The target is a bacterial tail assembly chaperone.

Target sequence: MSKVIDLGVLVKESLEFVVPNGDKFVIPGNISTIFTMKLSKYQQEIGELEDNEKAINTMKTMVLDILSLDKNQTVDMNYIDTNLDDLRFLKAIIESMMEHIRDISKDPN

Starting nanobody, numbered sequentially along the chain: QVQLQESGGGLVQAGGSLRLSCAASGSIDDILYMGWYRQAPGKQREFVAISFSVGDSAAGSVKGRFTISRDNAKNTVYLQMNSLEPEDTAVYYCNVFTLDGRYWGQGTQVTVSA

Predicted complex (target, then binder):
């Protein structure tokens, strides 16, 4: 007799971003620990950078990595600079992603 | 424009605790993150901790002893400082990063006696 542990029940709701140009990005309900650590590193870098341009560029890199989690999309820094060069967009994506990670990490009741 | 009101500094014995507060007012909807920095006499200002609306990070030198938290309803960030050491003596500055720039508080003195 084998015991079955179905890891799929731990996968949470996906997160969708809709860009003003109409593009959609779907972020999965399971995020790797390596990626989560990478985001924490970006947050520390932003805190350590007193230069606003460098902090904004770090935010753009962070957003690029987040949107790249949608394996059905191809995105690069030129896409970010063309379609998402607005701090309000960058902020919304980063905050929604941080909340998504927090929700994934919580024990289900 | 964002205005910052820092409080909670003071004199404390080594091993003691303090809680710093920084309340933000004005154009607060634009705040991306709030954080704490410190500057000891004769040293450059250094990062202590940062809080986004979700998620936090702290410098290695204070990790485990200092905890940052945020009350979003009050737009106030707190720094709970435990197991204080004389080396933690510094002026502690609140900082906010907003859509139109960075704002710094005037600083609050923390002095930890042996």
């Amino acid at each position: 007799m084998s015991k079955v542990i179905d890891l799929g029940v731990l996968v949470k709701e996906s997160l969708e971003f809709v860009v003003p140009n109409g593009d959609k990005f779907v972020i999965p309900g399971n995020i790797s620990t390596i990626f989560t650590m990478k985001l924490s590193k970006y947050q520390q870098e932003i805190g350590e950078l007193e230069d606003n341009e460098k902090a904004i560029n770090t935010m753009k890199t962070m957003v690029l990595d987040i949107l790249s989690l949608d394996k059905n999309q191809t995105v690069d820094m030129n896409y970010i600079d063309t379609n998402l060069d607005d701090l309000r967009f960058l902020k919304a994506i980063i905050e929604s992603m941080m909340e998504h990670i927090r929700d994934i990490s919580k024990d289900p009741n | 424009q964002v205005q910052l009101q820092e409080s909670g500094g003071g004199l404390v014995q080594a091993g003691g605790s303090l809680r710093l507060s920084c309340a933000a007012s004005g154009s607060i909807d634009d705040i991306l993150y709030m954080g704490w920095y410190r500057q000891a006499p004769g040293k450059q200002r250094e990062f202590v901790a940062i809080s986004f609306s979700v998620g936090d990070s702290a410098a290695g030198s204070v990790k485990g002893r200092f905890t940052i938290s945020r009350d979003n309803a009050k737009n106030t960030v707190y720094l709970q400082m435990n197991s204080l050491e004389p080396e933690d003596t510094a002026v502690y500055y609140c900082n906010v990063f907003t859509l139109d720039g960075r704002y710094w508080g005037q600083g609050t003195q923390v002095t930890v006696s042996a």

All structures and binding effects here are model predictions, and experiments might show something different.

Round 1 tries D30→W + V54→N. In the starting nanobody, D30 (CDR1) grazes target K91, and V54 (CDR2) rests against target M98, E99 and R102. What follows?

Result: The pair is predicted to be deleterious, and the parent stays. The variant has no reliable pose. Polar asparagine may suit the surface around target M98 poorly, though the bulky tryptophan could equally be responsible.

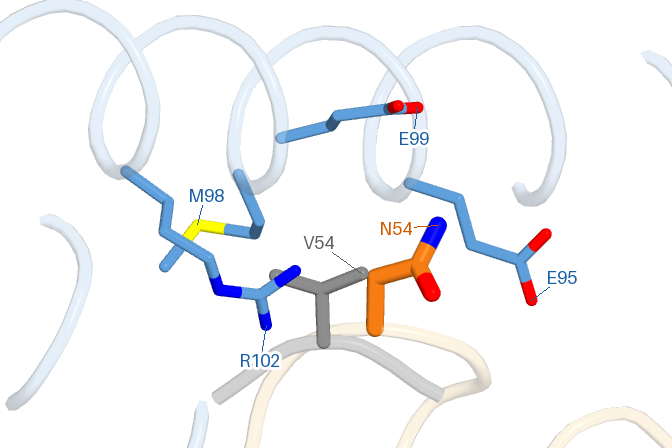
V54→N near target E95, M98, E99 and R102, with the old side chain gray, the new one orange and target residues blue. Each close-up shows one of several predicted models, with close polar atoms joined by dashes; the description keeps to bonds found in a majority of the models.

Round 2 makes Y33→W + R102→N in the binder. Y33 (CDR1) touches target I46 and hydrogen-bonds to its backbone. Binder R102 (CDR3) lies against target E50 and hydrogen-bonds to target N52 and the L49 backbone. How does binding respond?

Result: The variant is expected to be a weaker binder and is dropped. Its placement is uncertain, but asparagine plausibly lacks the reach of arginine, and tryptophan lacks the tyrosine hydroxyl.

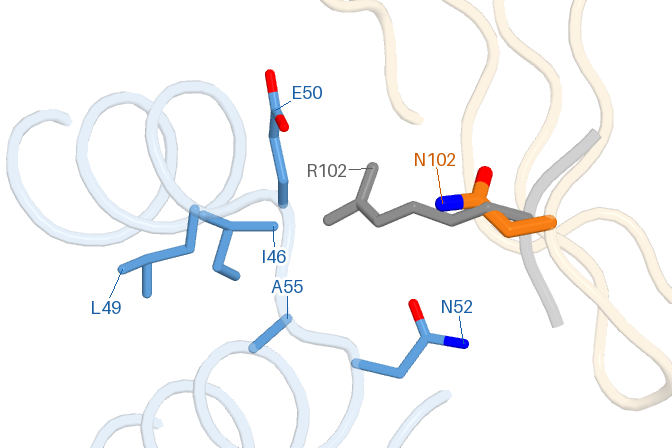
Binder R102→N near target L49, E50 and N52.

Round 3 combines L32→S + F97→L. L32 (CDR1) contacts target M59 and K91, while F97 (CDR3) meets target N52 and A55. What is the effect?

Result: A predicted loss leaves the parent in place. No dependable pose emerges. Both replacements shrink a hydrophobic side chain, which may leave this face of the target poorly covered.

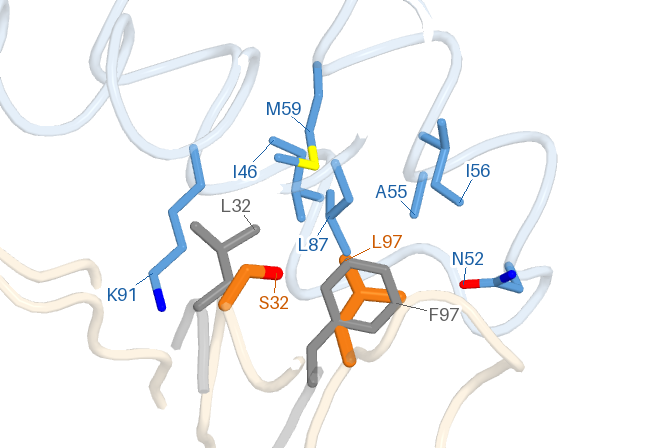
L32→S + F97→L near target N52, A55, M59 and K91.

Round 4 tests S57→L + R102→L in the binder. S57 (CDR2) brushes target S40 and Q44, and binder R102 engages target L49, E50 and N52. How do the leucines fare?

Result: The variant is predicted to bind far more weakly and is discarded. It cannot be placed with confidence. Leucine cannot make arginine's side-chain hydrogen bonds, a likely cost, although position 57 may contribute too.

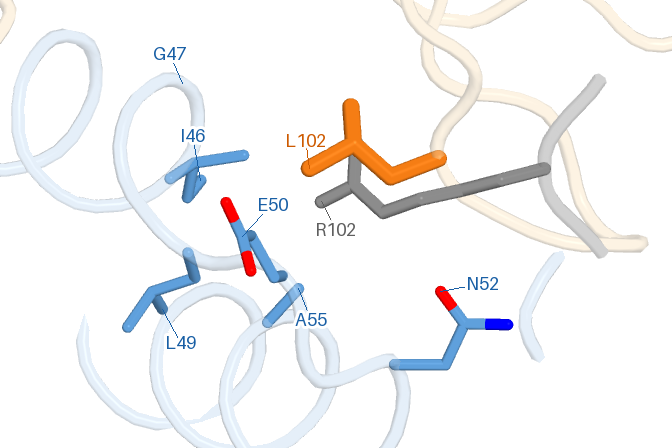
Binder R102→L near target L49, E50 and N52.

Round 5 introduces Y33→F + F52→W. Y33 contacts target I46 and bonds to its backbone, and F52 (CDR2) leans on target Q43. What happens to binding?

Result: This is a predicted gain, and the variant becomes the parent. W52 touches target Q43, I46, I94 and M98. F33 still meets I46 without the hydrogen bond, and binder I31 loses its backbone bond to target K91. The larger ring at 52, spanning two target helices, may outweigh those losses.

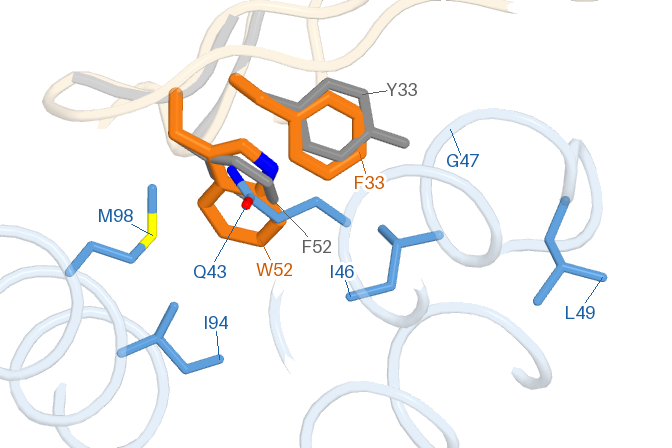
Y33→F + F52→W near target Q43, I46, I94 and M98.

Round 6 brings D56→Y + L99→T. D56 (CDR2) skims target Q43, and L99 (CDR3) sits against target L87 and R88. How does the variant compare?

Result: The pair is predicted to be strongly beneficial and is carried forward. T99 keeps leucine's partners and adds target K91, while Y56 has no lasting contact. Binder W52 and V54 gain hydrogen bonds with target Q43, and F33 reaches target G47. W52 leaves target M98, and binder S53 loses a bond to target E95. Compact threonine may allow closer seating, or removing aspartate may help against an acidic target.

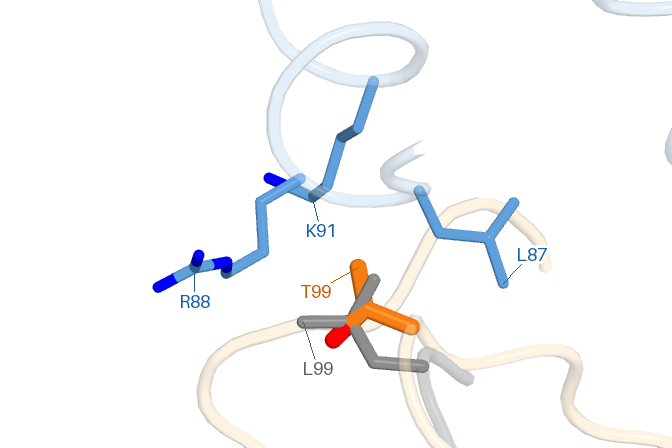
L99→T near target L87, R88 and K91.

Round 7 applies F33→Y + S53→K. F33 lies against target I46 and G47, and S53 (CDR2) only grazes target E95. What should be expected?

Result: The variant is predicted to bind more tightly and is the new parent. K53 rests against target E95 and forms a salt bridge with target E99, while Y33 makes only light contact. Binder S57 and A58 gain hydrogen bonds with target Q44, though W52 loses its bond to target Q43. A positive charge beside glutamates is the likeliest benefit.

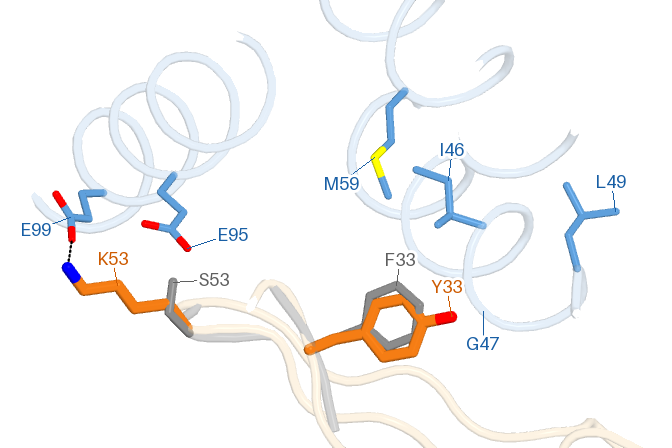
F33→Y + S53→K near target I46, G47, E95 and E99.

Round 8 pairs D30→G + Y56→I. D30 brushes target K91, and Y56 has no persistent partner. Does binding shift?

Result: The change is predicted to be neutral, so the parent stays. G30 and I56 remain peripheral, and binder F97 picks up target A55. The earlier gain therefore probably does not need an aromatic ring at 56.

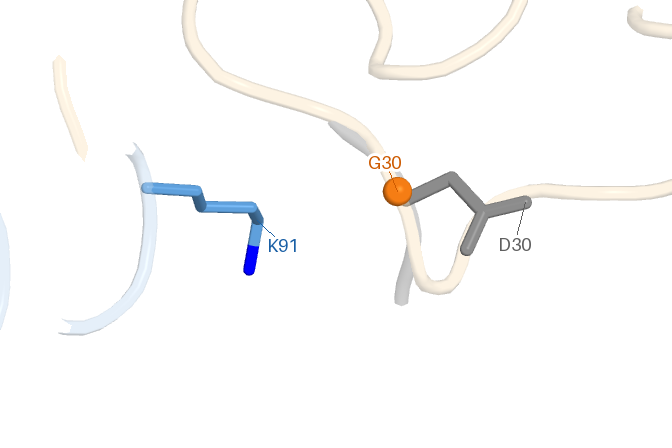
D30→G near target K91.

Round 9 examines W52→Y + K53→R. W52 contacts target Q43 and I46, while K53 touches target E95 and pairs with target E99. What do these related side chains do?

Result: They bring a large predicted loss and are not kept. Y52 hydrogen-bonds to the backbone of target Q43 and Q44 but leaves I46, and R53 forms salt bridges with E95 and E99. Binder V54 and A58 lose their backbone bonds, and F97 trades target N52 for A55. The new polar contacts may come at the price of a poorer overall fit.

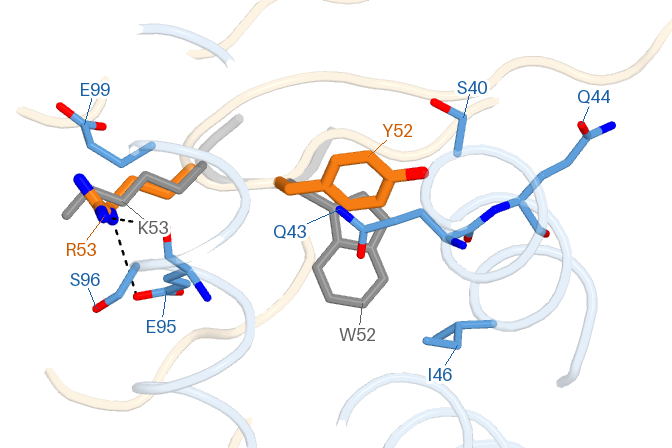
W52→Y + K53→R near target Q43, Q44, I46, E95 and E99.

Round 10 makes V54→L + F97→H. V54 contacts target M98, E99 and R102, and its backbone bonds to target Q43. F97 now lies against target N52 and M59. Which way does binding move?

Result: The variant is expected to be a much weaker binder, and the parent remains. L54 keeps valine's contacts, but H97 only skims its neighbours. Binder S57 and A58 lose their bonds to target Q44, and K53 eases away from target E95, although W52 regains its bond to Q43. Histidine may cover target M59 poorly, or the longer leucine may displace CDR2.

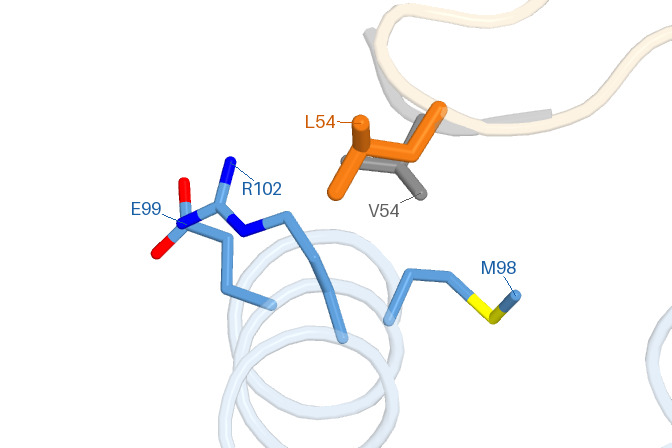
V54→L near target M98, E99 and R102.

Round 11 tries D29→T + D30→G in CDR1. The D29 backbone hydrogen-bonds to target K91, which D30 only grazes. What comes of replacing both?

Result: Predicted binding is about the same, and the parent is retained. T29 has no stable contact, and G30 still brushes K91. Neither aspartate, nor that backbone bond, appears essential.

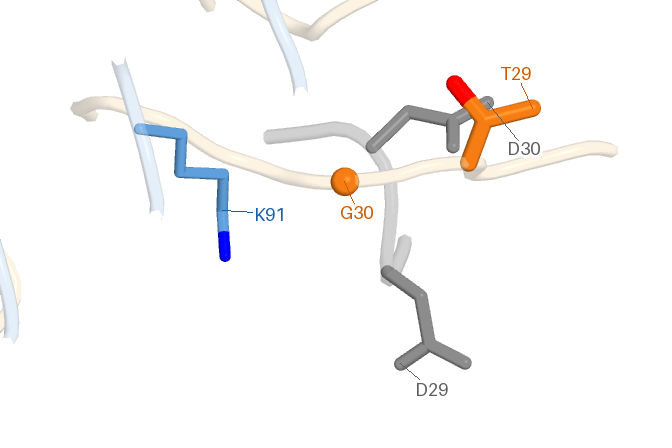
D29→T + D30→G near target K91, with the old binder overlaid on the new pose.

Round 12 tests D30→G + A58→Y. D30 lies at the edge of target K91, and A58 (CDR2) bonds to target Q44 through its backbone. What is the outcome?

Result: The pair is predicted to be neutral and is not adopted. G30 stays marginal, and Y58 preserves the bond to Q44. A backbone contact can survive a side-chain change, and the ring seems to find no partner.

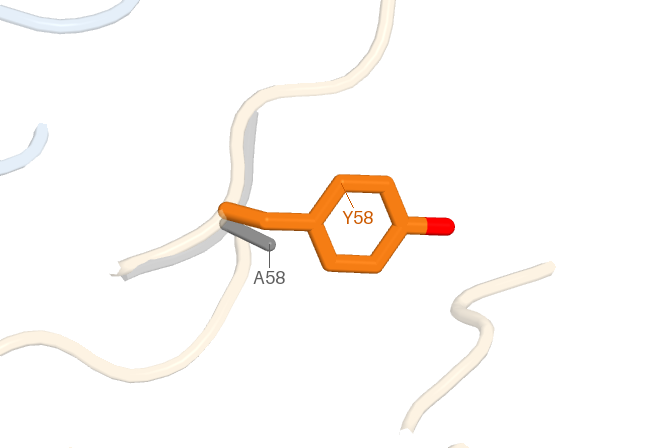
A58→Y, with no target residue near enough to be drawn.

Round 13 combines D29→N + I50→R. D29 has its backbone bond to target K91, and I50 (CDR2) sits against target G47. How does the design fare?

Result: The pair is predicted to be strongly deleterious and is dropped. The pose becomes unreliable. Since position 29 tolerates threonine, suspicion falls on arginine, which may be too long and charged for the close approach to a helical glycine.

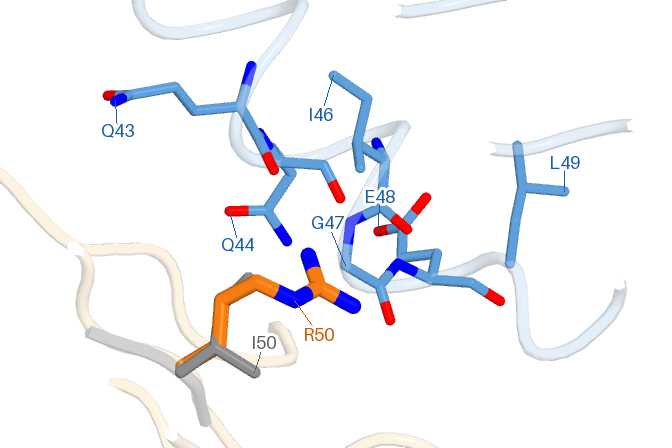
I50→R near target I46, G47 and E48, with the variant overlaid on the earlier design's pose.

Round 14 introduces L32→D + T99→W. L32 contacts target M59 and K91, and T99 meets target L87, R88 and K91. What happens?

Result: Much weaker binding is predicted, so the parent stands. No trustworthy pose is found. Aspartate would put a charge against hydrophobic M59, and tryptophan may crowd the space that threonine occupies.

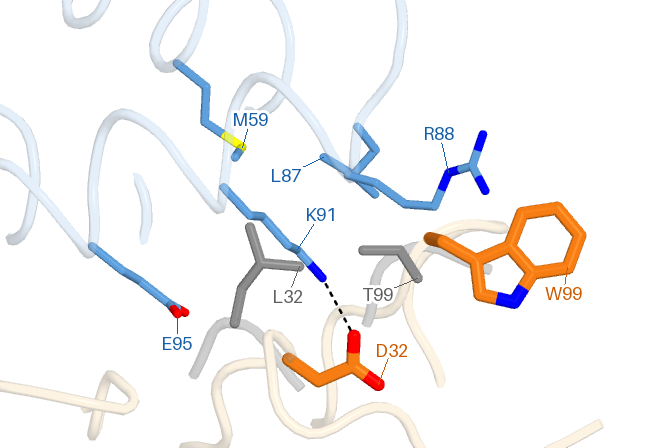
L32→D + T99→W near target M59, L87, R88 and K91.

Round 15 applies K53→A + T99→I. K53 touches target E95 and forms a salt bridge with target E99, while T99 rests on target L87, R88 and K91. How does this compare?

Result: It is a predicted loss and is set aside. A53 still touches E95 but has no salt bridge. I99 loses K91, as does the backbone of binder D29. Both the missing charge and the larger residue at 99 could matter.

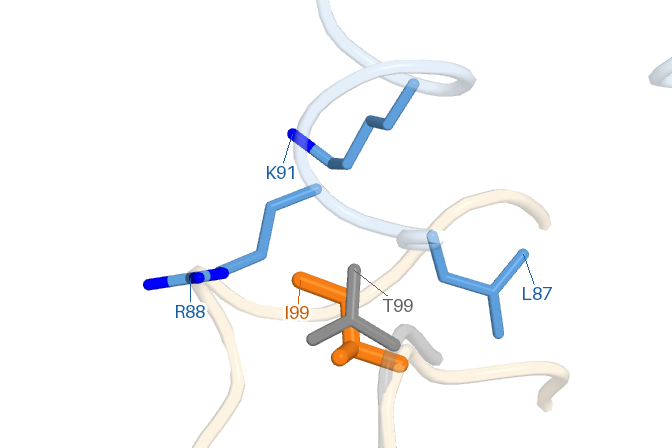
T99→I near target L87, R88 and K91.

Round 16 pairs A59→Y + T99→W. A59 (CDR2) lightly touches target Q44, and T99 contacts target L87, R88 and K91. What do the two rings do?

Result: The variant is predicted to bind far more weakly and is not kept. W99 loses K91. Binder Y59 and W52 gain hydrogen bonds with target Q44 and Q43, respectively, and V54 shifts from target R102 to E95. K53 leaves target E95 and E99 and ends up near the like-charged K91. Bulk at 99 may push the binder out of register, consistent with round 14.

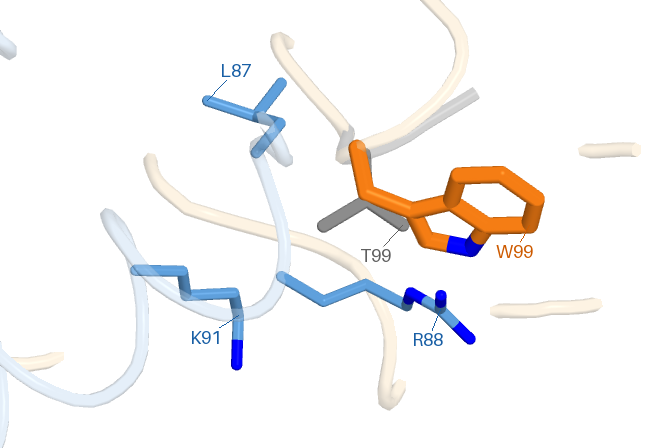
T99→W near target L87, R88 and K91.

Round 17 makes D29→T + L32→F. The D29 backbone bonds to target K91, and L32 lies against target M59 and K91. What is the effect?

Result: The pair is predicted to be deleterious, and the parent stays. T29 loses steady contact, while F32 keeps leucine's partners and adds target I94. Binder S57 gains a bond to target Q43, but F97 leaves target N52. Because D29→T is tolerated in round 11, phenylalanine is the likelier cause, perhaps by nudging CDR3 aside.

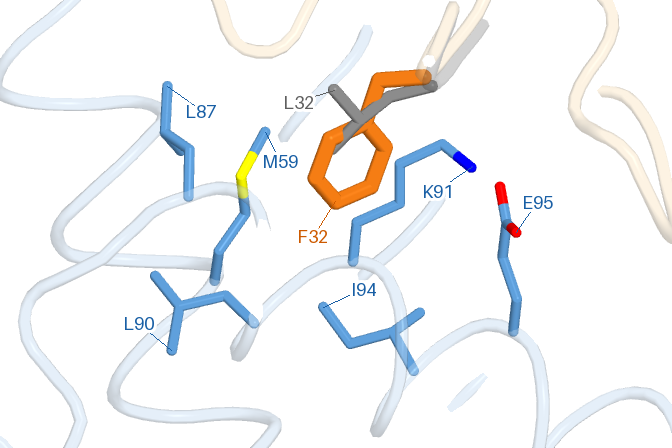
L32→F near target M59, K91 and I94.

The best design comes from round 7 and is expected to be a much stronger binder than the start, with a confidently modelled interface. It carries F52→W + S53→K + D56→Y + L99→T, and position 33 is back to tyrosine.

Final sequence: QVQLQESGGGLVQAGGSLRLSCAASGSIDDILYMGWYRQAPGKQREFVAISWKVGYSAAGSVKGRFTISRDNAKNTVYLQMNSLEPEDTAVYYCNVFTTDGRYWGQGTQVTVSA

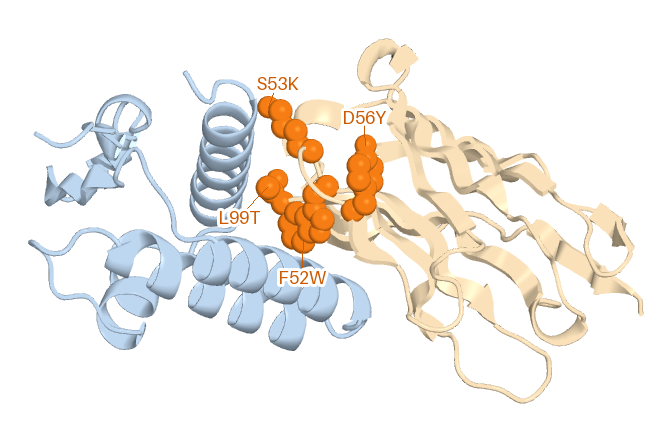
The final complex, with the target pale blue, the binder pale orange and side chains that differ from the start as orange spheres.

Because the replacements come in pairs, preferences at single positions are inferences. In CDR2, the predictions favor hydrophobic I50 against target G47, the large W52 ring over target Q43 and I46, positive K53 beside target E95 and E99, and compact V54 against target M98. Binder V54, S57 and A58 also hydrogen-bond to target Q43 or Q44. Elsewhere they favor medium-sized, hydrophobic L32 and aromatic F97 around target M59, and small T99 beside target L87, R88 and K91.

At the target's L49–E50 loop, they favor keeping the long, hydrogen-bonding binder R102. Framework residues Y37, R45, F47 and W104 also grip this region, with R45 forming a salt bridge to target E50, but are untested.

Binder positions 29, 30, 56 and 58 appear tolerant of the replacements tried. The predictions argue against bulk at 99, arginine at 50, polar or aromatic residues at 32, and shortening binder R102. Even similar side chains at 52 and 53, or at 54 and 97, can accompany a large predicted loss, so added contacts count for little if the surrounding fit suffers.